# A nanobody against methionine sulfoxide reductase MsrB

Our target was peptide methionine sulfoxide reductase MsrB, from the Patescibacteria group: MKKDEELTPEQYQVCRMRGTEAPFSGKYLENKESGMYNCVVCGSPLFSSNTKFESGTGWPSFYDVAKTGTVKLKDDSSHGMNRTEVVCTVCDAHLGHVFDDGPTDKTGKRYCINSVALDFKPKKD

The starting nanobody was: QLQLVESGGGLVQAGGSMRLSCAASRNIIDYVMGWHRQAPGKQRELVAKIWGGSTYYADSVKGRFTISRDNTKNTVYLQMNSLKVEDTAVYYCAAGYPMGTPDYWGQGTQVTVSS

Predicted structure:
């Protein structure tokens, strides 16, 4: 697990201060490589590339988590808006939000996740 | 709750310029603001977004369109230069919180580009 002083200012602002990266700015937005998206703070596997899809929102989107329980969901009523926050179960790093507007032929969920909170590990071959 | 009203549309010749405005009924500093457009018989498409100091443009308008905002006037602008006939559409102002889809839409303003 990284200590707070080992995080970049942007990682700290997102993961610990519950910030959101600018839309269309994240390094994993258009990443199509196979692999696992881990928590940047603690290394826990969070999302598989197999569940990543194009949502048009400007943030990486996943319709499912890598493993049941790898994230926690918290109510978020900030800014007069009811959203569901997604945090890493191990280290409580803020990851993003989950919505019910995802692919209906899958889970119906859209996990909208900050690239800054992720560390992508390509599948070895 | 949040009301958005577009203005500035109309008829313009190809190669011309036009500036759209979107007046919001309340403070917009925390919103992701955007412009979308819908041409006849086509799906509505994202044209530009602005949040904080960051902007995004669809490839079809990059270098020709500029989105800007004035938070003290609760207003968002779309400067459209080098207009093409294919830019003809109804243009909609939209607002939402980060990561969400837009929650608020204006009624739209017609932009018609003639050759």
């Amino acid at each position: 697990m990284k200590k707070d002083e080992e995080l970049t200012p942007e990682q700290y602002q997102v993961c610990r201060m519950r910030g959101t990266e600018a839309p269309f700015s994240g390094k994993y937005l258009e990443n199509k490589e196979s692999g696992m998206y881990n928590c940047v703070v603690c290394g826990s596997p969070l999302f598989s590339s197999n569940t990543k899809f194009e949502s048009g929102t400007g943030w990486p989107s996943f319709y499912d988590v890598a493993k049941t329980g790898t994230v926690k969901l918290k109510d978020d009523s900030s800014h007069g808006m009811n959203r569901t926050e997604v945090v890493c179960t191990v280290c409580d790093a803020h990851l993003g939000h989950v919505f019910d507007d995802g692919p209906t032929d899958k889970t119906g969920k859209r996990y909208c996740i900050n690239s800054v909170a992720l560390d992508f590990k390509p599948k070895k071959d | 709750q949040l009301q958005l009203v577009e203005s500035g549309g109309g008829l313009v010749q190809a190669g011309g310029s036009m500036r759209l405005s979107c007046a919001a009924s309340r403070n917009i500093i925390d919103y992701v603001m955007g412009w979308h457009r819908q041409a006849p018989g086509k799906q509505r498409e994202l044209v530009a977004k602005i949040w904080g100091g960051s902007t995004y443009y669809a490839d079809s308008v990059k270098g020709r369109f500029t989105i800007s905002r004035d938070n003290t006037k609760n207003t968002v602008y779309l400067q459209m230069n080098s207009l093409k006939v294919e830019d003809t559409a109804v243009y909609y102002c939209a607002a939402g919180y980060p990561m969400g889809t837009p929650d608020y839409w204006g009624q739209g303003t017609q932009v018609t580009v003639s050759s």

## The site

Let's begin with where the two met. In the binder's CDR3, Met99 sat in a pocket formed by target Thr20, Trp59, Gly96, Phe99, Cys112, Ile113 and Asn114, and nearby Tyr97 and Pro98 reached target Met81 and Arg83. In CDR2, Trp51 and Tyr56 lay against the target loop running from Thr20 to Phe24, and Lys49 reached target Thr57. Framework Leu46 also touched target Phe24, while Asp30 of CDR1 met target His79.

Structures and outcomes alike were computed by a model, and none was measured in an assay. Residues are numbered sequentially along each chain, not by an antibody scheme. Each mutant was made from and compared with the best design so far, which I'll call the reference.

## CDR3 and the CDR2 patch

The first mutant was M99F+G100R. Binder Met99 filled the pocket and made a backbone hydrogen bond to target Arg110, while binder Gly100 only grazed target Phe99 and Arg110. The predicted effect was negative. The model could not place this mutant with confidence, so there were no new contacts to read. A rigid ring may have crowded the pocket, or the arginine may have been repelled by target Arg110.

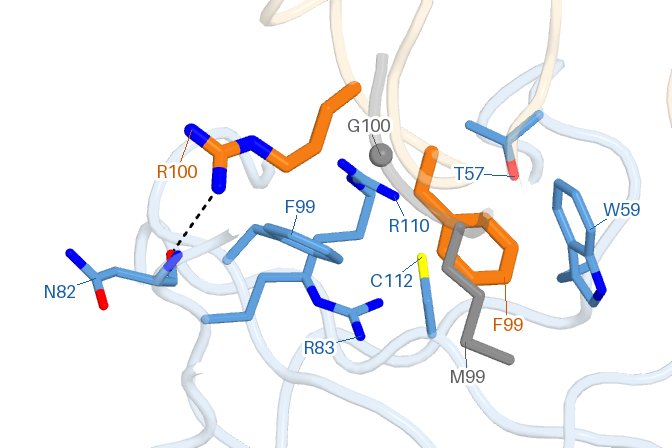
M99F+G100R, with old side chains in gray, new ones in orange and target residues, including Trp59, Phe99 and Arg110, in blue. Throughout, dashed lines are the polar contacts of just the one model drawn; the text counts only contacts that most of the models share.

Over in CDR2, S54Y replaced a serine that just brushed target Ala22. This mutant ranked lower than the reference. No reliable pose emerged, so I can only suggest that there was too little room for a large ring.

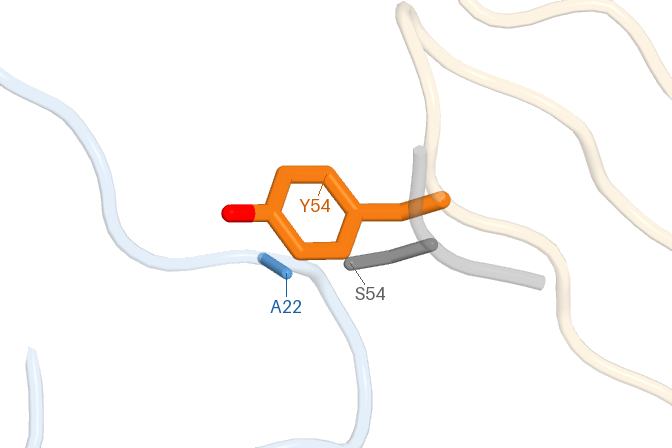
S54Y beside target Ala22.

Y56R exchanged the binder tyrosine resting on target Phe24 for an arginine. Predicted binding was weaker, and the binder's position became uncertain. Two aromatic rings can bury each other's nonpolar surface, and a flexible, charged side chain was probably a poor substitute.

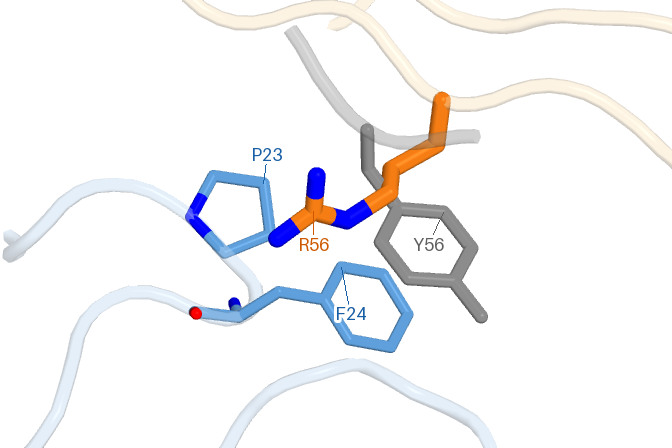
Y56R with target Pro23 and Phe24.

W51T+M99F altered both the binder tryptophan lying on target Thr20 and Ala22 and the methionine in the pocket. The pair was predicted to be deleterious. It gave no trustworthy structure, and this mutant alone could not tell us which change was responsible.

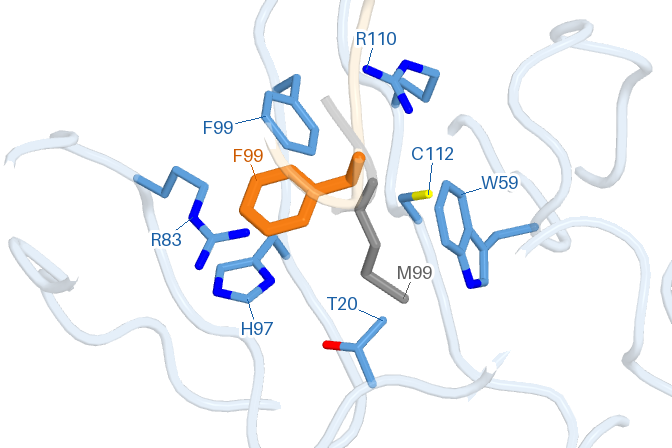
M99F from W51T+M99F, laid onto the earlier design's pose, with target Thr20, Trp59, Phe99 and Cys112.

M99S put a small polar residue where binder Met99 had touched target Trp59, Phe99 and the rest of the pocket. By the model, this mutant was less likely to bind, and it had no well-defined pose. Serine presumably left most of a largely nonpolar cavity unfilled.

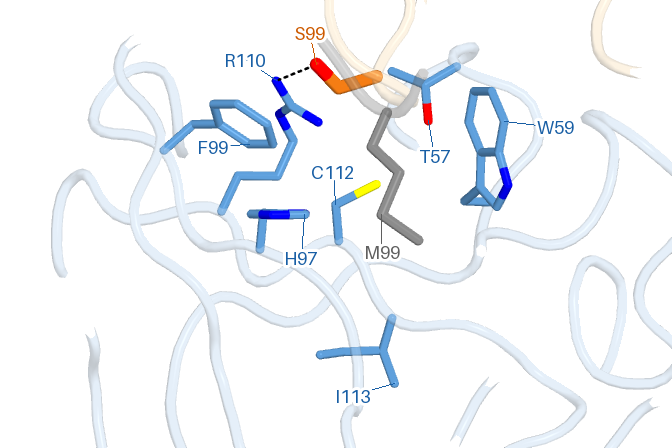
M99S among target Trp59, His97, Phe99 and Cys112.

What about W51T by itself, taking the binder's indole ring away from target Thr20 and Ala22? It ranked lower, so this change was unfavorable even with Met99 intact. The complex was too uncertain to interpret, but threonine was probably too small to cover that stretch of loop.

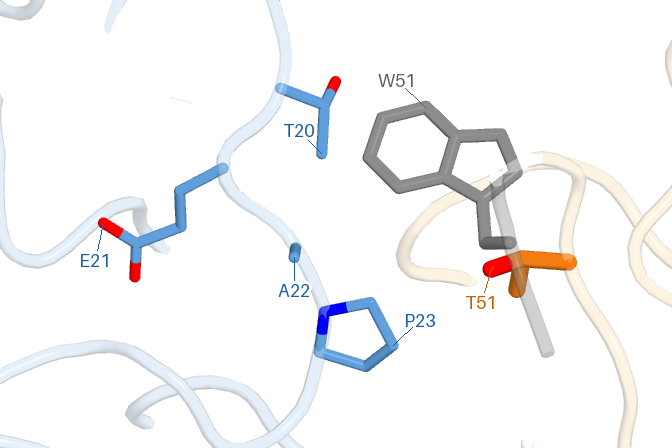
W51T beside the target loop from Thr20 to Pro23.

P98I replaced the CDR3 proline whose backbone formed a hydrogen bond with target Arg83. The predicted effect was negative, with no dependable pose. Isoleucine could in principle make the same backbone bond, so I suspect that proline mattered for shape, its ring restraining the loop right beside binder Met99.

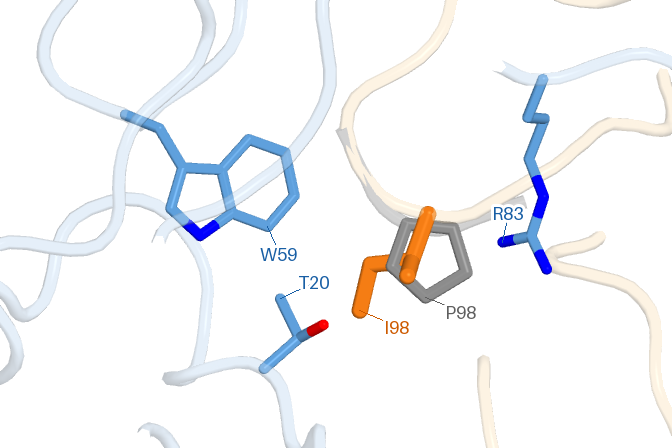
P98I with target Thr20, Trp59 and Arg83.

## CDR2 and the rim of the pocket

K49Y changed the binder lysine that donated a hydrogen bond to the backbone of target Thr57. It was predicted to be neutral, and the starting design remained the reference. The tyrosine bonded instead to the backbone of target Pro23 and lay against Pro23 and Phe24. Apparently one set of interactions had been traded for another of similar worth.

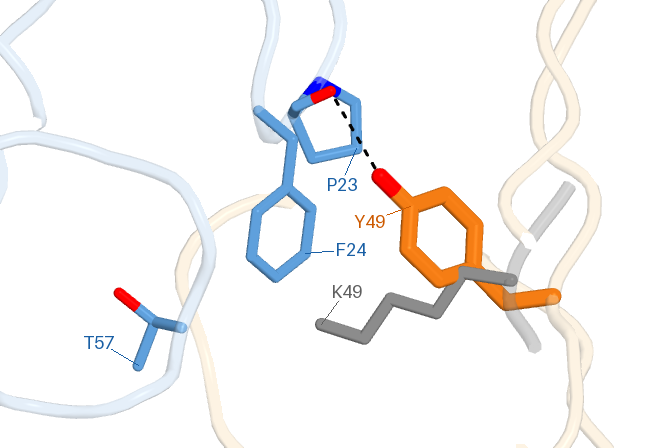
K49Y with target Pro23, Phe24 and Thr57.

G100S added a small side chain where the binder's glycine had made only glancing contact with target Phe99 and Arg110. Predicted binding was stronger, and this mutant became the reference. Ser100 now rested on target Phe99. It likely filled a little space at the rim of the pocket, and replacing a flexible glycine may also have steadied CDR3.

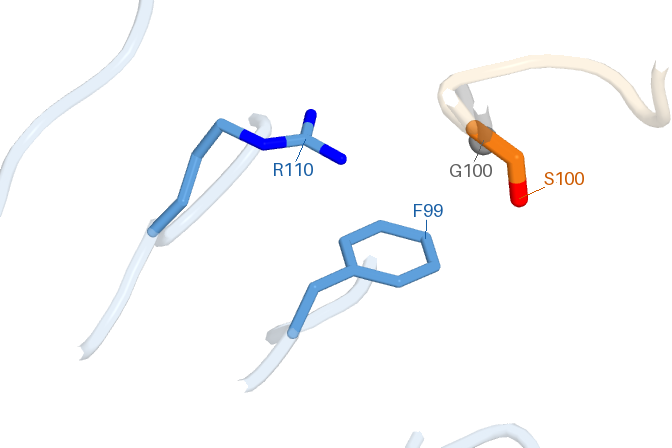
G100S beside target Phe99 and Arg110.

With Ser100 carried forward, Y56K put a lysine in place of the binder ring that touched target Phe24. The mutant ranked far lower and could not be placed reliably. Like the earlier arginine, it suggested that a long, positively charged side chain did not suit this nonpolar spot.

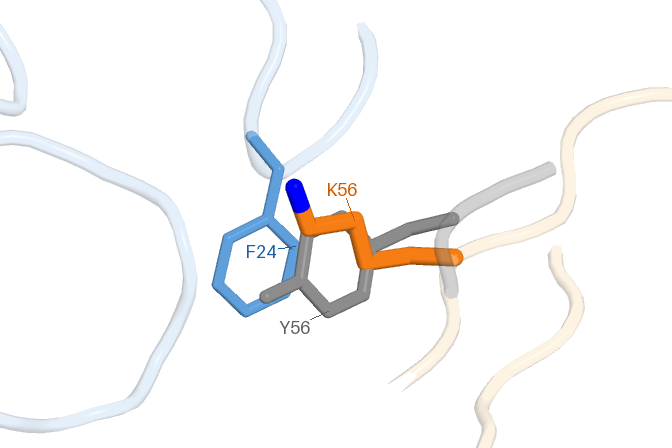
Y56K beside target Phe24.

Next came W51L+S100V. In the reference, binder Trp51 covered target Thr20, Ala22 and Pro23, and binder Ser100 touched target Phe99. The predicted effect was strongly negative, and no convincing pose was found. Leucine may have lacked the tryptophan's broad face, or branched valine may have crowded the rim, but neither change was tried alone.

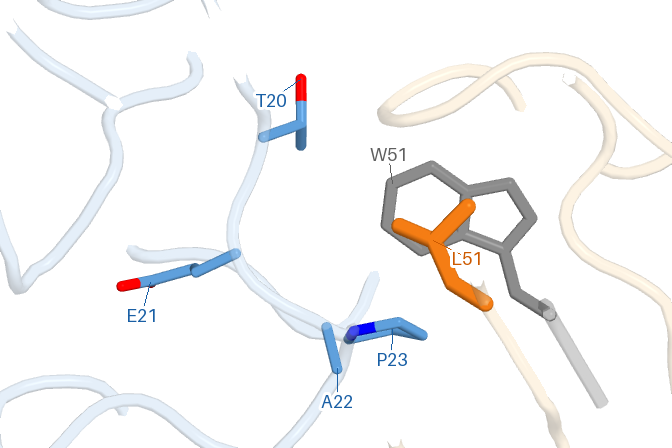
W51L from W51L+S100V, with target Thr20, Glu21, Ala22 and Pro23.

K49N returned to the binder lysine and its hydrogen bond to the backbone of target Thr57. This change was predicted to be beneficial, and the reference now carried K49N+G100S. Yet Asn49 had lost that bond and only skimmed target Pro23 and Phe24, so the contacts did not explain the gain. Together with K49Y, it did suggest that the lysine's bond was dispensable.

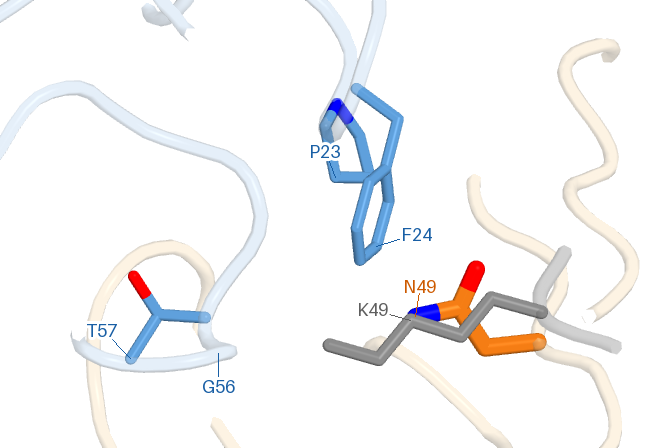
K49N with target Pro23, Phe24, Gly56 and Thr57.

## The pocket and the flanking tyrosines

M99L swapped the binder methionine, still enclosed by target Trp59, Phe99, Cys112 and their neighbors, for a nonpolar residue of similar size. Predicted binding was much weaker, and the model settled on no clear arrangement. Hydrophobicity was seemingly not enough. Methionine is unbranched and flexible, and it may have reached into a space that forked leucine could not.

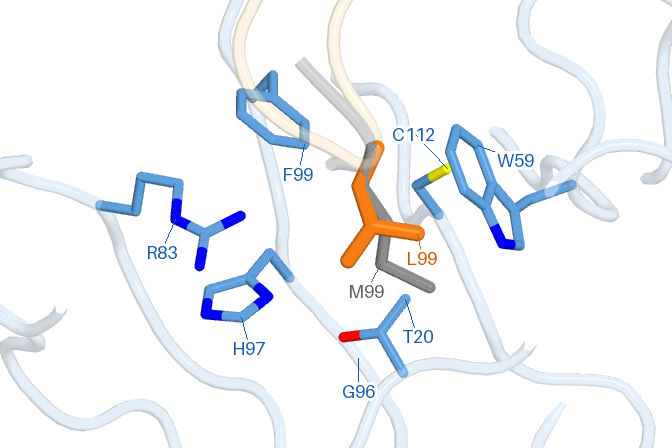
M99L among target Thr20, Trp59, Gly96, Phe99 and Cys112.

Y97R+M99L combined that pocket change with an arginine in place of the binder tyrosine that leaned on target Met81. By the model, the mutant was far less likely to bind, and its pose was unresolved. Since M99L alone had already caused a large drop, we learned little about the arginine.

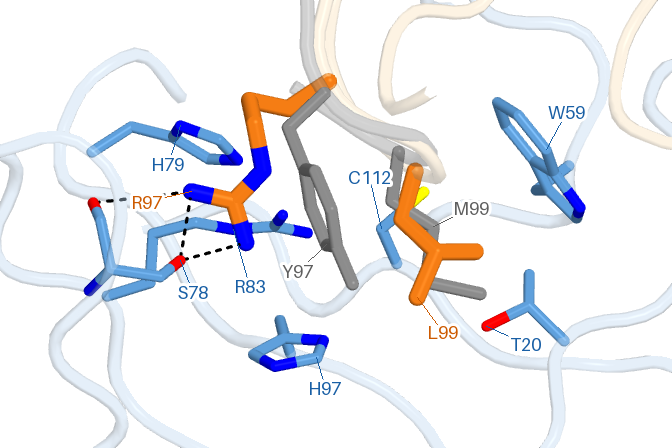
Y97R+M99L with target Trp59, His79, Arg83 and Cys112.

Y56L+Y97E replaced two binder tyrosines, the first on target Phe24 and the second on target Met81. Together the changes were predicted to be highly deleterious, leaving no credible complex to inspect. Losing either ring could have cost nonpolar contact, and glutamate would be an awkward partner for methionine, but the two effects could not be separated.

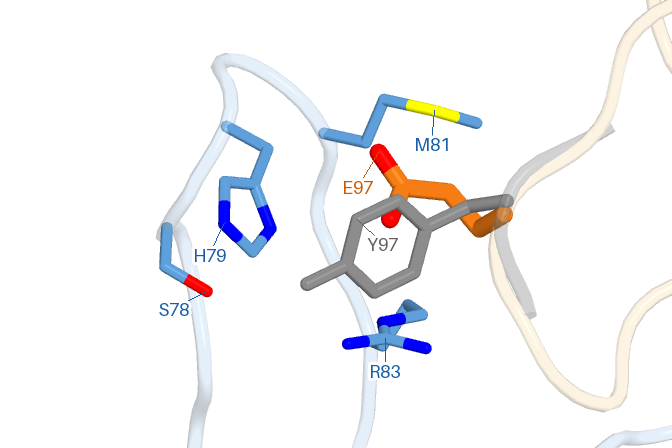
Y97E from Y56L+Y97E, with target Ser78, His79, Met81 and Arg83.

M99V offered the pocket a valine where the binder's methionine had contacted target Trp59, Gly96, Cys112 and the other lining residues. It ranked far below the reference, again without a reliable pose. Valine is short and branches next to the backbone, so it probably could not reach deep enough. A need for a long, slender side chain would fit the phenylalanine, serine and leucine mutants as well.

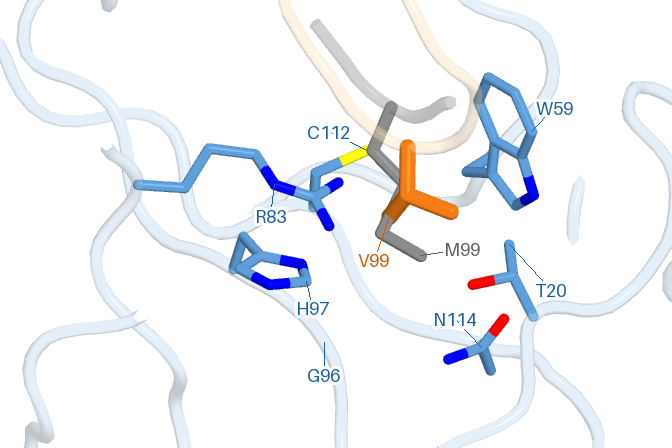
M99V among target Thr20, Trp59, Gly96, Cys112 and Asn114.

## Around target Asp101

T101D changed binder Thr101, which formed a hydrogen bond with a target residue that happened to share its number, Asp101. The predicted effect was negative. The new aspartate sat close to the target's, and repulsion between the two negative charges was the likely cause. Binder Pro98 picked up a contact with target Thr20, evidently too little to compensate.

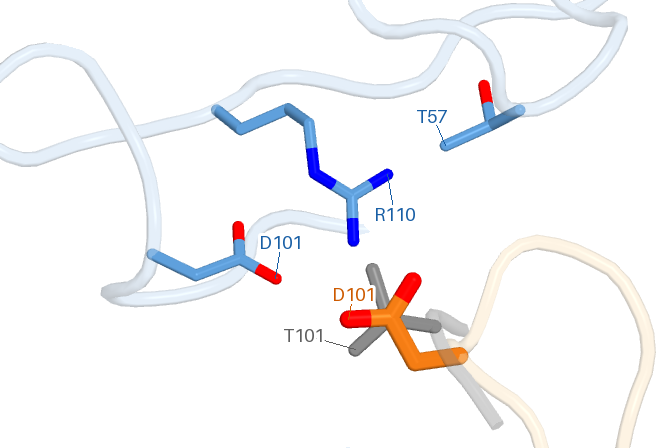
T101D with target Thr57, Asp101 and Arg110.

D30S+T101R changed binder Asp30, by then only lightly touching target His79, along with the threonine bonded to target Asp101. This mutant ranked higher and became the reference. Binder Ser30 made no consistent contact with the target. Binder Arg101 formed a salt bridge with target Asp101, gave a hydrogen bond to the backbone of target Ser55 and lay along target Thr57, although it also came near the positive charge of target Arg110. Charge pairing would fit both this result and T101D, but neither D30S nor T101R was tried alone, so the gain belonged to the pair.

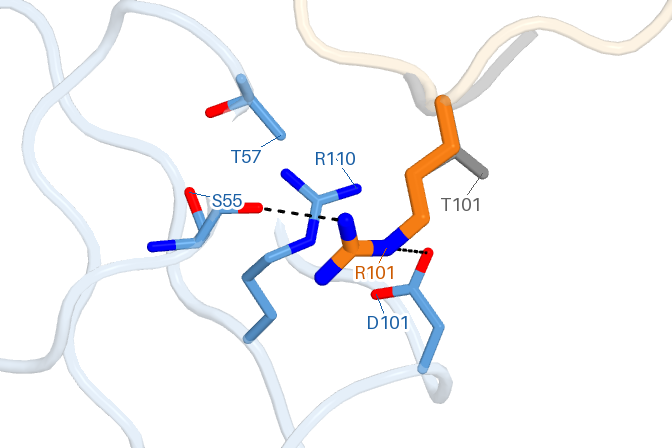
T101R from D30S+T101R, with target Ser55, Thr57, Asp101 and Arg110.

## The whole interface

The best design overall carried D30S+K49N+G100S+T101R. It ranked far higher than the starting nanobody, and its interface was predicted with confidence.

Its sequence was: QLQLVESGGGLVQAGGSMRLSCAASRNIISYVMGWHRQAPGKQRELVANIWGGSTYYADSVKGRFTISRDNTKNTVYLQMNSLKVEDTAVYYCAAGYPMSRPDYWGQGTQVTVSS

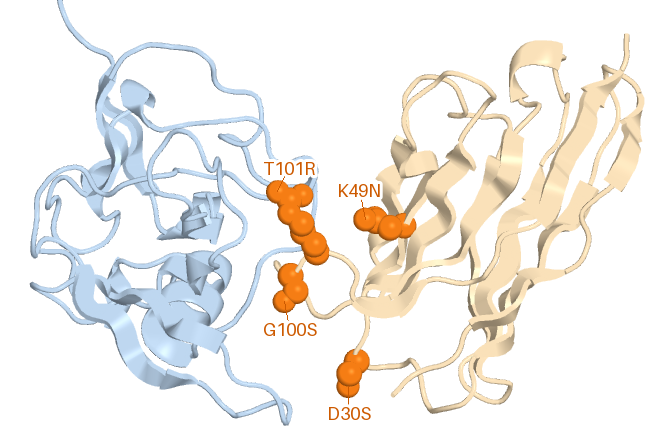
The whole final complex, with the target in pale blue, the binder in pale orange and the side chains that differ from the start as orange spheres.

So what did this target want from a binder? Above all, the predictions favored methionine at binder position 99, reaching into the pocket lined by target Trp59, Phe99 and Cys112. Around it in CDR3, they favored Pro98 against target Trp59 and Arg83, and a small serine at 100 on target Phe99. The best design also kept Tyr97 against target His79 and Met81, with a hydrogen bond to the His79 backbone, although that tyrosine was never changed alone.

On the target loop from Ala22 to Phe24, the predictions favored broad aromatic side chains, binder Trp51 and Tyr56, with the untested framework Leu46 alongside. At binder position 49 they preferred asparagine to lysine, despite its sparse contacts. Opposite target Asp101 they favored arginine at binder position 101, at least in company with Ser30.

What they argued against was a smaller or branched residue at binder position 99, and probably an aromatic one too. They also disfavored threonine at 51, tyrosine at 54, a positive charge at 56, isoleucine in place of Pro98, and a negative charge facing target Asp101.